The target is a Knr4/Smi1-like domain-containing protein from Lachnospiraceae.

Target sequence: MKLSLKTNAIKSFGKTVENDIKSLEKVLNIKFPNDYKDFLLKTNGGSIPNDNTNEIVLKNIEKIINIDILYGVNTDNSCFDIEYWTKKYIDDLFEKTVIIGDSLQNGFIVMICDGNNDGVYYYDDSYYFDESNDENNVYIISNNFTEFLDMIVKR

Starting minibinder sequence: PSKVEKLLERLLNAKTFEEAIEISKQMEEELEREYPDGEIKLSINEKLNMIKLSLGGESLIVGMPEAPEEEGKLPTVISQ

Structure prediction before any mutation:
């Protein structure tokens, strides 16, 4: 993984293969961006150490979230599977949206793949922040997965 | 084997989320005894069925899937 200069930030769930990713895309009816697929092939998600590299600032409300887990494909535990969480919340998500991780103290990290609003977002599904309400509970983090990963894996 | 190591073995074999919570609390207490100046934190998220126990920059995350939606397409029939 080109993130090897920062590899101590993610404890991988193990490997997946391209056919498993393609099957997941078909099941969810979502085409994943290439940079996210590359991450899944090389790392397949993992836990993020709690050493302050896992903090993200939500600029539009000036709040901080902690990213704890990035989900993977066909892990040994469905709690860490992209498919499990995305299907569980499918009726609440925007179209072409996949749940890619979580914050154990906050909410979900999601990625919109609809062509118009592509990016990585914080989904405040439990209204943890006072700013969140029925109209506004999704906050932009980055325009793509690589930029997001650079925020949580330092140089 | 240390007391923390025995508790970790029990945690990995826990059958319910409630059992995992109880074992994790015991692990937190033992780590506080062994590392009194350590920054030990236990986080429990019932929505996600997950537990995070951290000491400084090191952490352990345990996930225990709940039955209905995980197993909801078919009851799990694992004959082994």
């Amino acid at each position: 993984m080109k993130l090897s200069l920062k590899t101590n930030a993610i404890k991988s769930f193990g490997k997946t293969v391209e056919n498993d990713i393609k099957s997941l895309e078909k099941v969810l009816n979502i085409k994943f961006p290439n940079d996210y697929k590359d991450f899944l092939l090389k790392t397949n998600g993992g836990s993020i150490p709690n050493d302050n590299t896992n903090e993200i600032v939500l600029k539009n409300i000036e709040k901080i979230i902690n990213i704890d887990i990035l989900y993977g494909v066909n892990t040994d535990n469905s709690c860490f599977d992209i498919e499990y969480w995305t299907k569980k919340y499918i009726d609440d998500l925007f179209e072409k949206t996949v749940i890619i991780g979580d914050s154990l103290q906050n909410g979900f990290i999601v990625m919109i793949c609809d062509g118009n609003n592509d990016g990585v977002y914080y989904y405040d599904d439990s209204y943890y922040f006072d700013e969140s309400n029925d109209e506004n509970n999704v906050y932009i983090i980055s325009n793509n997965f690589t930029e997001f990963l650079d925020m949580i894996v330092k140089r | 084997p240390s007391k923390v190591e025995k508790l970790l073995e029990r945690l990995l074999n826990a059958k319910t989320f409630e059992e995992a919570i109880e074992i994790s609390k015991q692990m937190e207490e033992e780590l506080e005894r062994e590392y009194p100046d350590g920054e030990i934190k236990l986080s429990i998220n019932e929505k996600l069925n997950m537990i995070k126990l951290s000491l400084g920059g090191e952490s352990l995350i345990v996930g225990m899937p709940e039955a209905p939606e995980e197993e909801g397409k078919l009851p799990t029939v694992i004959s082994q």

Every structure and outcome here comes from computational prediction, with no affinity ever measured.

## Round 1: E66P

Q: Binder Glu66 sits in a loop and only grazes the target's Tyr84. Does E66P reduce the binder's affinity for the target?

A: No, predicted affinity rises sharply, and this variant becomes the current lead. Pro66 nestles against target Ser78, Cys79 and Tyr84, and binder Glu70 gains a hydrogen bond to the Ser78 backbone. Proline's nonpolar ring probably suits this patch better than a charged side chain, and it may also steady the loop.

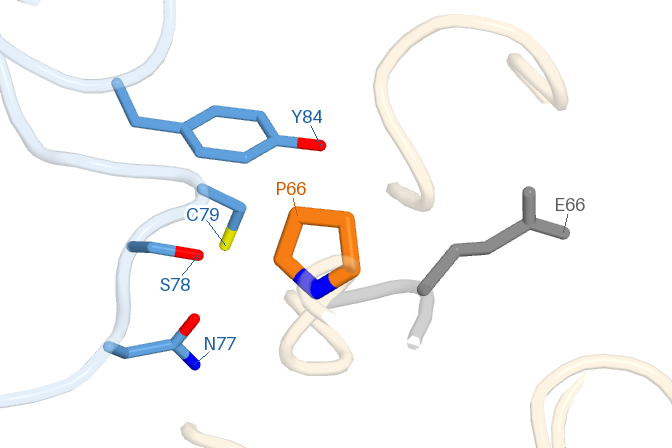
E66P, with the old side chain in gray, the new one in orange, and target Asn77, Ser78, Cys79 and Tyr84 in blue. The close-ups each come from a single predicted structure, whose polar contacts are dashed; the description keeps to bonds found in a majority of the models.

## Round 2: E70T

Q: The binder's loop residue Glu70 rests on target Ser78, hydrogen bonding to its backbone and side chain. Suppose we introduce E70T. What happens to binding?

A: Predicted binding drops steeply, so Glu70 stays. Thr70 makes no lasting contact with the target, probably because it is too short to reach the serine.

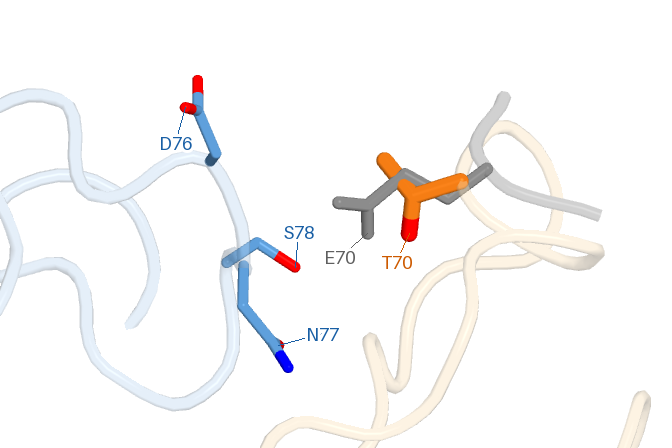
E70T beside target Asp76, Asn77 and Ser78.

## Round 3: P66I

Q: Binder Pro66 lies against target Ser78, Cys79 and Tyr84. Does P66I weaken binding?

A: No, modelled binding looks about the same, and the current lead keeps its proline. Ile66 covers the same residues and also reaches target Trp85. The tie suggests that nonpolar contact matters more here than proline's rigidity.

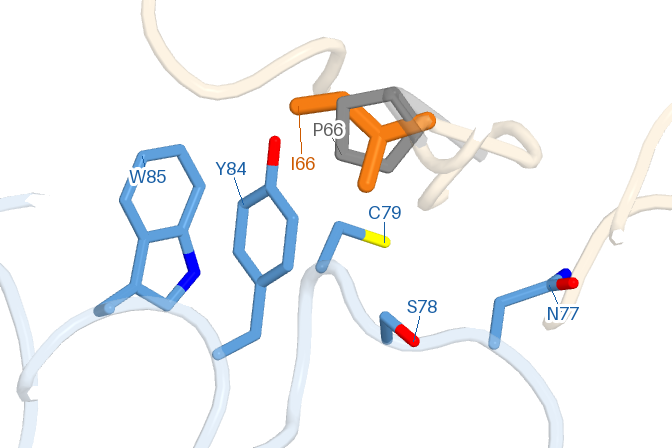
P66I with target Ser78, Cys79, Tyr84 and Trp85.

## Round 4: K41E

Q: Lys41, on the binder's first strand, has no consistent partner on the target. Does K41E reduce affinity?

A: No, predicted affinity holds roughly steady, and the mutation is not carried forward. Glu41 finds no partner either, which may be why reversing the charge matters so little.

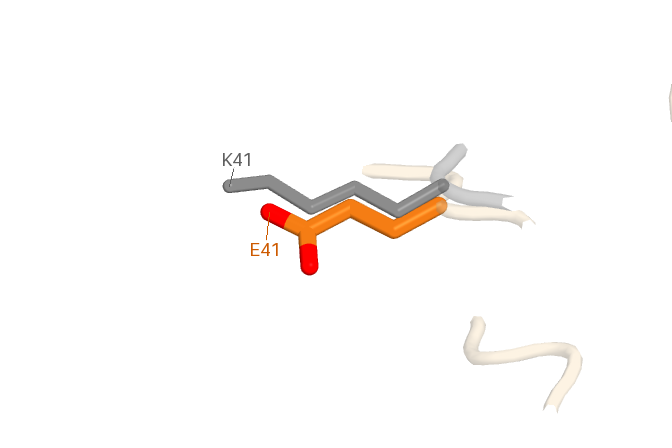
K41E, with no target residue near enough to draw.

## Round 5: E70N

Q: E70N puts a neutral amide in place of the binder glutamate that hydrogen bonds to target Ser78. What happens to binding?

A: Computed binding decreases, and the current lead stands. Asn70 loses hold of the target, and binder Pro66 slips off target Ser78 and Cys79. Asparagine and threonine can both form hydrogen bonds, so what they lack is probably glutamate's reach, its charge, or both.

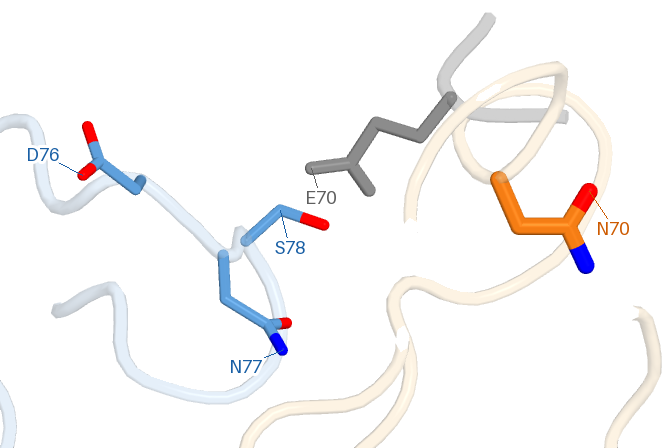
E70N near target Asp76, Asn77 and Ser78.

## Round 6: K52W

Q: Lys52, on the binder's second strand, forms a salt bridge with target Asp68. Does K52W weaken binding?

A: Yes, predicted binding is much weaker, so Lys52 remains. Trp52 leans on target Asp68 and Leu104, but its neutral ring cannot form a salt bridge. The added bulk seems a poor trade for pairing opposite charges.

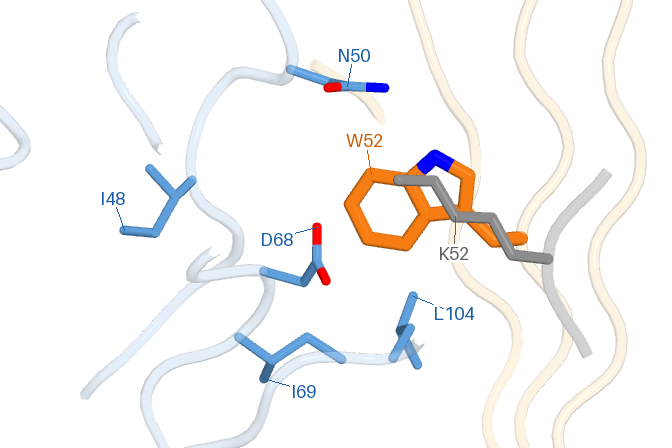
K52W among target Asn50, Asp68, Ile69 and Leu104.

## Round 7: S79I

Q: Ser79, on the binder's fourth strand, hydrogen bonds through its backbone to target Lys11. Does S79I reduce affinity?

A: No, predicted affinity increases, and S79I joins E66P in the current lead. Ile79 only brushes target Leu5, and the backbone bond is absent from this model, while binder Lys41 gains a hydrogen bond to target Gln105. These contacts do not clearly explain the gain, though isoleucine's preference for strands may contribute.

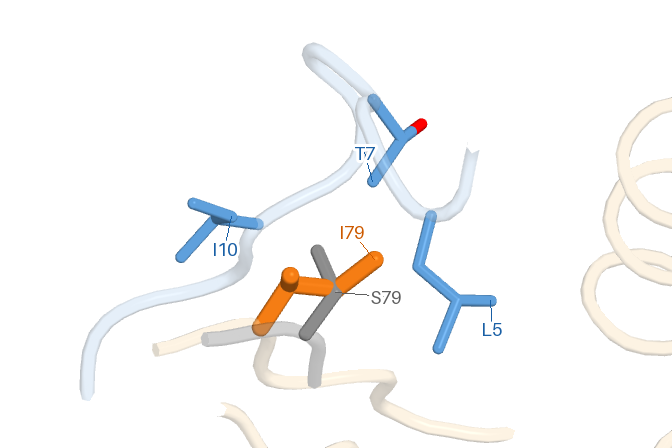
S79I alongside target Leu5, Thr7 and Ile10.

## Round 8: Y35F and I78V

Q: The binder's loop residue Tyr35 touches target Met1, and its fourth-strand Ile78 sits against target Phe13 and Ser47. What happens to binding with Y35F and I78V together?

A: Modelled binding falls a long way, and neither mutation is kept. Phe35 has no stable target contact, while Val78 retains both partners and adds target Phe80. Hydrogen bonds from binder Lys41 and Lys73 disappear too. Losing either the tyrosine's hydroxyl or the isoleucine's extra carbon could be responsible.

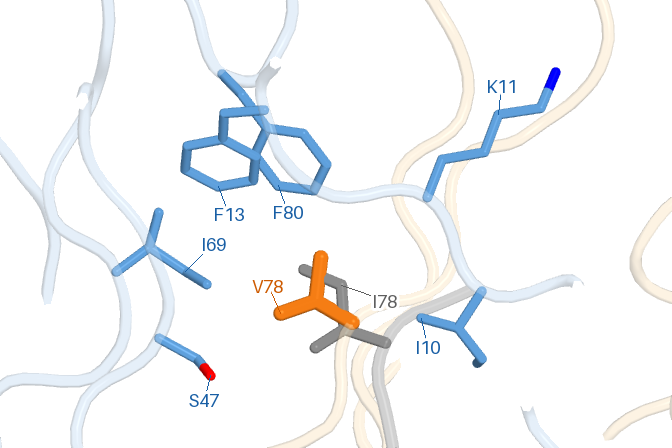
I78V surrounded by target Lys11, Phe13, Ser47 and Phe80.

## Round 9: L48F and P66T

Q: In the binder's loops, Leu48 contacts target Trp85, Asp102, Leu104 and Phe108, while Pro66 meets target Ser78, Cys79 and Tyr84. Does combining L48F with P66T weaken binding?

A: Yes, the predicted loss is large, and the current lead is unchanged. Phe48 adds a contact with target Gly107, and Thr66 hydrogen bonds to target Ser78 and Tyr84 but leaves Cys79. The phenylalanine may crowd its site, or the polar threonine may replace proline's packing poorly. The pair does not tell us which.

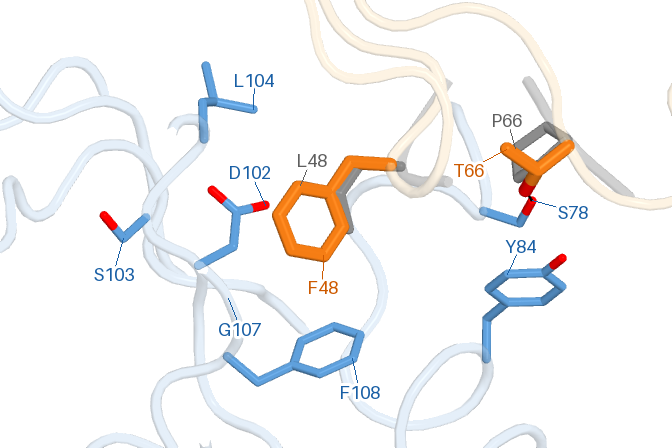
L48F and P66T with target Ser78, Tyr84, Asp102, Leu104 and Phe108.

## Round 10: G57Y

Q: Gly57, in a binder loop, makes glancing contact with target Asn50. Does G57Y reduce affinity?

A: Yes, expected affinity drops sharply, so Gly57 stays. The variant cannot be placed reliably on the target, leaving no new contacts to interpret. The loop may need a backbone shape that glycine adopts easily, or it may lack room for a ring.

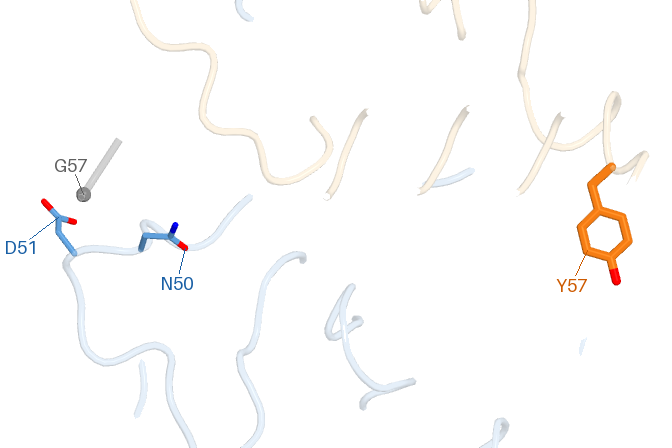
G57Y laid onto the earlier design's pose, near target Asn50 and Asp51.

## Round 11: P66N and I79F

Q: Binder Pro66 rests on target Ser78, Cys79 and Tyr84, and binder Ile79 skims target Leu5. If we introduce P66N and I79F, what happens to binding?

A: Predicted binding decreases greatly, and both mutations are dropped. Asn66 still touches target Cys79 and Tyr84, and its backbone hydrogen bonds to Ser78. The Phe79 backbone bonds to target Lys11, while binder Tyr35 and Lys41 lose their contacts. As in round 9, a polar residue at position 66 is a plausible cause, but it is never tested alone.

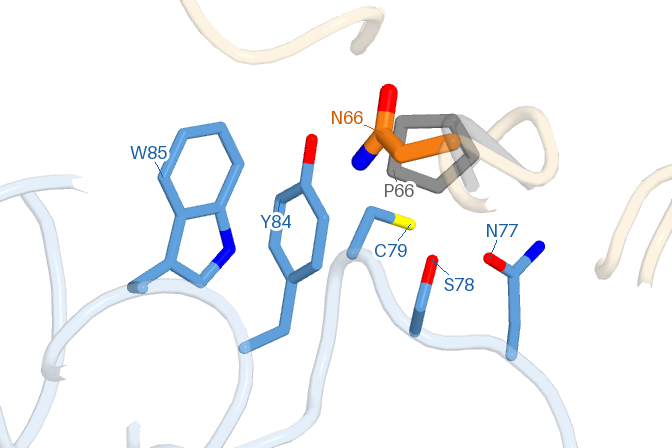
P66N beside target Ser78, Cys79, Tyr84 and Trp85.

## Round 12: T76I

Q: Thr76, on the binder's fourth strand, hydrogen bonds to target Asn77 and lies against target Phe80. Does T76I weaken binding?

A: Yes, it is predicted to, so Thr76 is retained. Ile76 touches target Asp76, Asn77 and Phe80, but has no hydroxyl for the hydrogen bond. That bond appears to be worth more than the extra nonpolar surface.

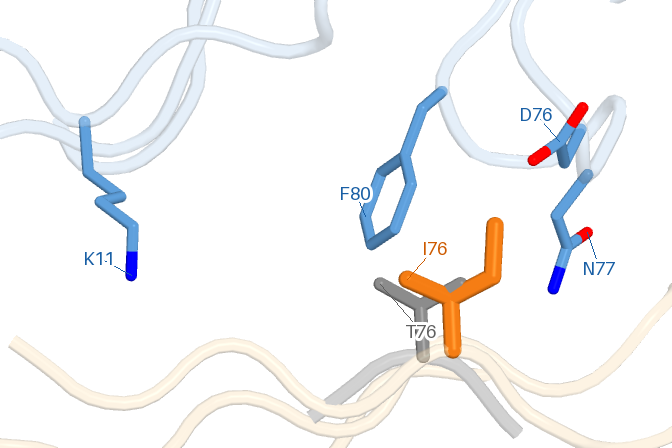
T76I with target Lys11, Asp76, Asn77 and Phe80.

## Round 13: M64L and K73I

Q: The binder's third-strand Met64 lightly touches target Asn77 and Cys79, and its loop residue Lys73 hydrogen bonds to the backbone of target Asp76. Do M64L and K73I together reduce affinity?

A: Yes, computed affinity is far lower, and the current lead holds. Leu64 keeps the same faint contacts, Ile73 loses the hydrogen bond, and binder Leu48 parts from target Leu104. The missing bond may contribute, but neither mutation can be singled out.

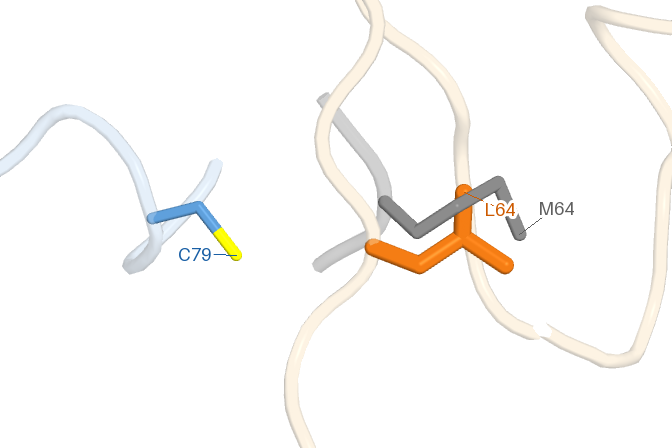
M64L next to target Cys79.

## Round 14: V77M

Q: Val77, on the binder's fourth strand, is just within reach of target Ala9, Ile10 and Lys11. What happens to binding with V77M?

A: Predicted binding falls steeply, so Val77 stays. The binder shifts on the target, and Met77 meets a different patch, pairing its backbone with that of target Asp92 and contacting Leu93, Phe94, Val110 and others. Valine may support the strand in its original placement better than the longer, more flexible methionine. Plenty of new contacts at one residue need not mean a better interface.

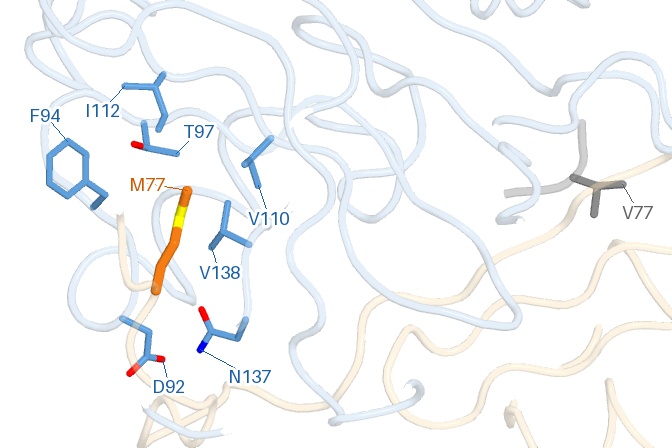
V77M with the old binder laid onto the new pose, among target Asp92, Phe94, Val110 and Ile112.

## Round 15: S43I and P65H

Q: The binder's first-strand Ser43 grazes target Gln105, and its loop residue Pro65 sits against target Asn77. Does pairing S43I with P65H weaken binding?

A: No, it strengthens predicted binding, and both mutations enter the current lead. Ile43 settles against target Leu104 and Gln105, while His65 keeps the Asn77 contact. The backbone of binder Gly56 gains a hydrogen bond to target Asn50, although binder Tyr35 and Lys73 lose their contacts. Nonpolar packing on Leu104 is an appealing explanation, but either mutation could be behind the gain.

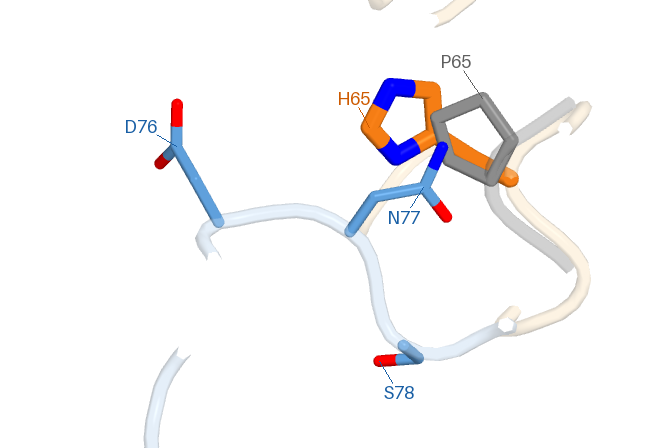
P65H near target Asp76, Asn77 and Ser78.

## Round 16: K47Q and K52R

Q: The binder's loop residue Lys47 lies on target Phe108 and forms a salt bridge with Asp125. Binder Lys52 bridges to target Asp68, hydrogen bonds to Asn50 and touches Leu104. Do K47Q and K52R reduce affinity?

A: Yes, predicted affinity drops heavily, with no dependable binding arrangement, and neither is kept. Glutamine removes a positive charge while arginine preserves one, making K47Q the likelier cause, though arginine's larger tip could also fit badly.

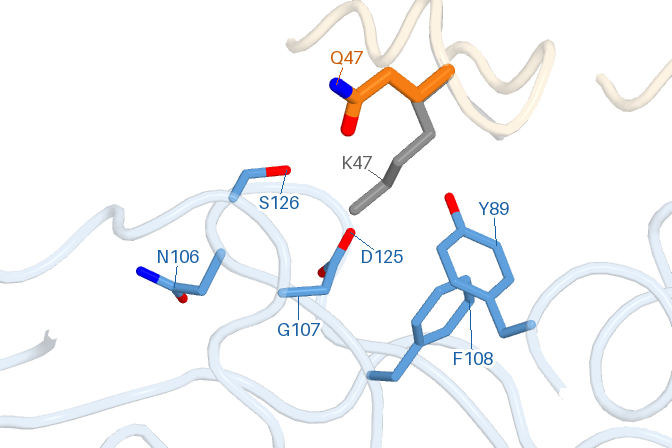
K47Q laid onto the earlier design's pose, near target Phe108, Asp125 and Ser126.

## Round 17: K47I

Q: Suppose K47I alone replaces the binder lysine that meets target Phe108 and Asp125. What happens to binding?

A: Modelled binding decreases sharply, so Lys47 remains. The binder's placement is too uncertain to read contacts from. Isoleucine is nonpolar, like lysine's stem, but shorter and uncharged, which suggests that reaching Asp125 with a positive charge matters.

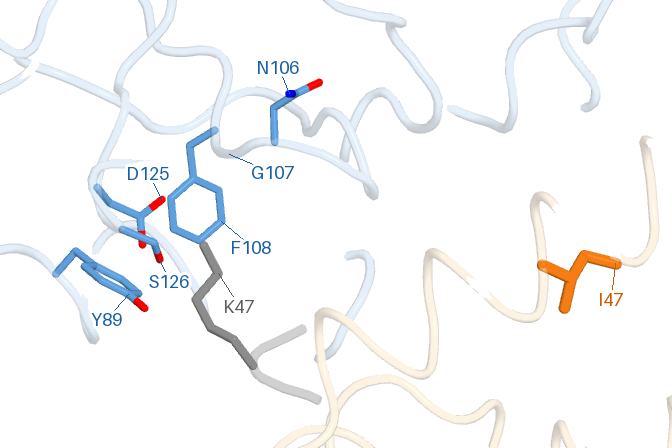
K47I overlaid on the earlier design's pose, with target Tyr89, Phe108 and Asp125.

## Round 18: N45H and E70R

Q: The binder's first-strand Asn45 hydrogen bonds to the backbone of target Leu104, and binder Glu70 holds target Ser78. Does combining N45H with E70R weaken binding?

A: Yes, predicted binding is far weaker, no trustworthy pose emerges, and both mutations are set aside. The earlier losses at position 70 make its charge reversal a likely contributor, but His45 might also disrupt the bond to Leu104.

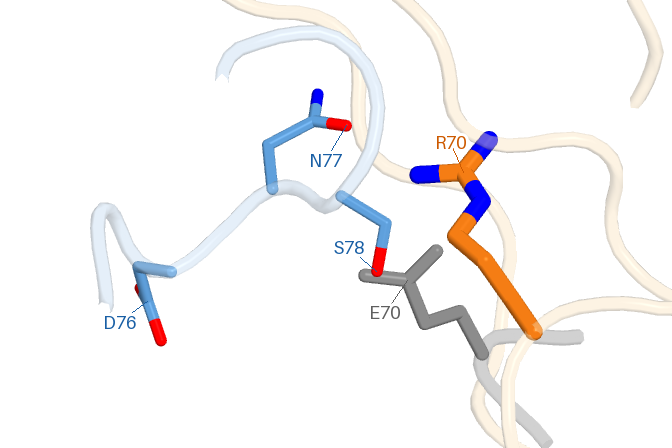
E70R laid onto the earlier design's pose, beside target Asp76, Asn77 and Ser78.

## What this target wants from a binder

The best design in the series is the one from round 15. It carries S43I, P65H, E66P and S79I, ranks far above the start in predicted binding, and has a confidently modelled interface.

Final sequence: PSKVEKLLERLLNAKTFEEAIEISKQMEEELEREYPDGEIKLIINEKLNMIKLSLGGESLIVGMHPAPEEEGKLPTVIIQ

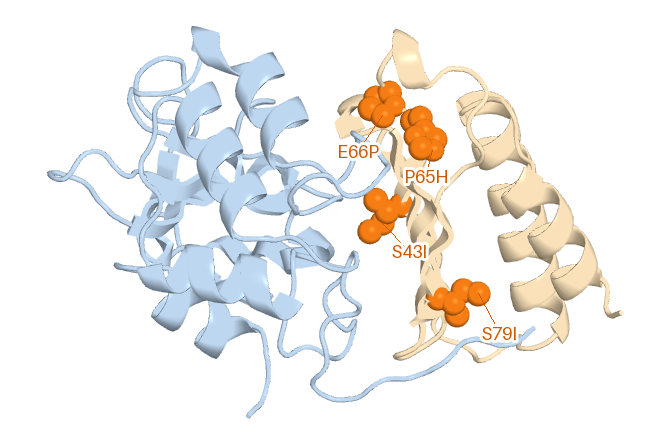
The whole final complex, with the target in pale blue, the binder in pale orange and the side chains that differ from the start as orange spheres.

The predictions favor lysines at binder positions 47 and 52, opposite target Asp125 and Asp68. Along the target loop from Asn77 to Phe80, they favor a binder with glutamate at 70 and threonine at 76 for hydrogen bonding, plus a nonpolar proline or isoleucine at 66 that also meets target Tyr84.

Around target Leu104, the best model places nonpolar binder residues Ile43, Leu48 and Met50, with Asn45 supplying a hydrogen bond, although none of these is varied alone. On the binder's fourth strand, the predictions prefer valine at 77 and isoleucine at 79, flanking the Ile78 that covers target Phe13 and Ser47.

The changes to avoid, by these predictions, are hydrophobic replacements for the binder's salt-bridging lysines, shorter side chains at 70, loss of the hydroxyl at 76, methionine at 77 and a bulky ring in place of Gly57. Added nonpolar contact looks most promising where it leaves the key charge pairs and hydrogen bonds intact.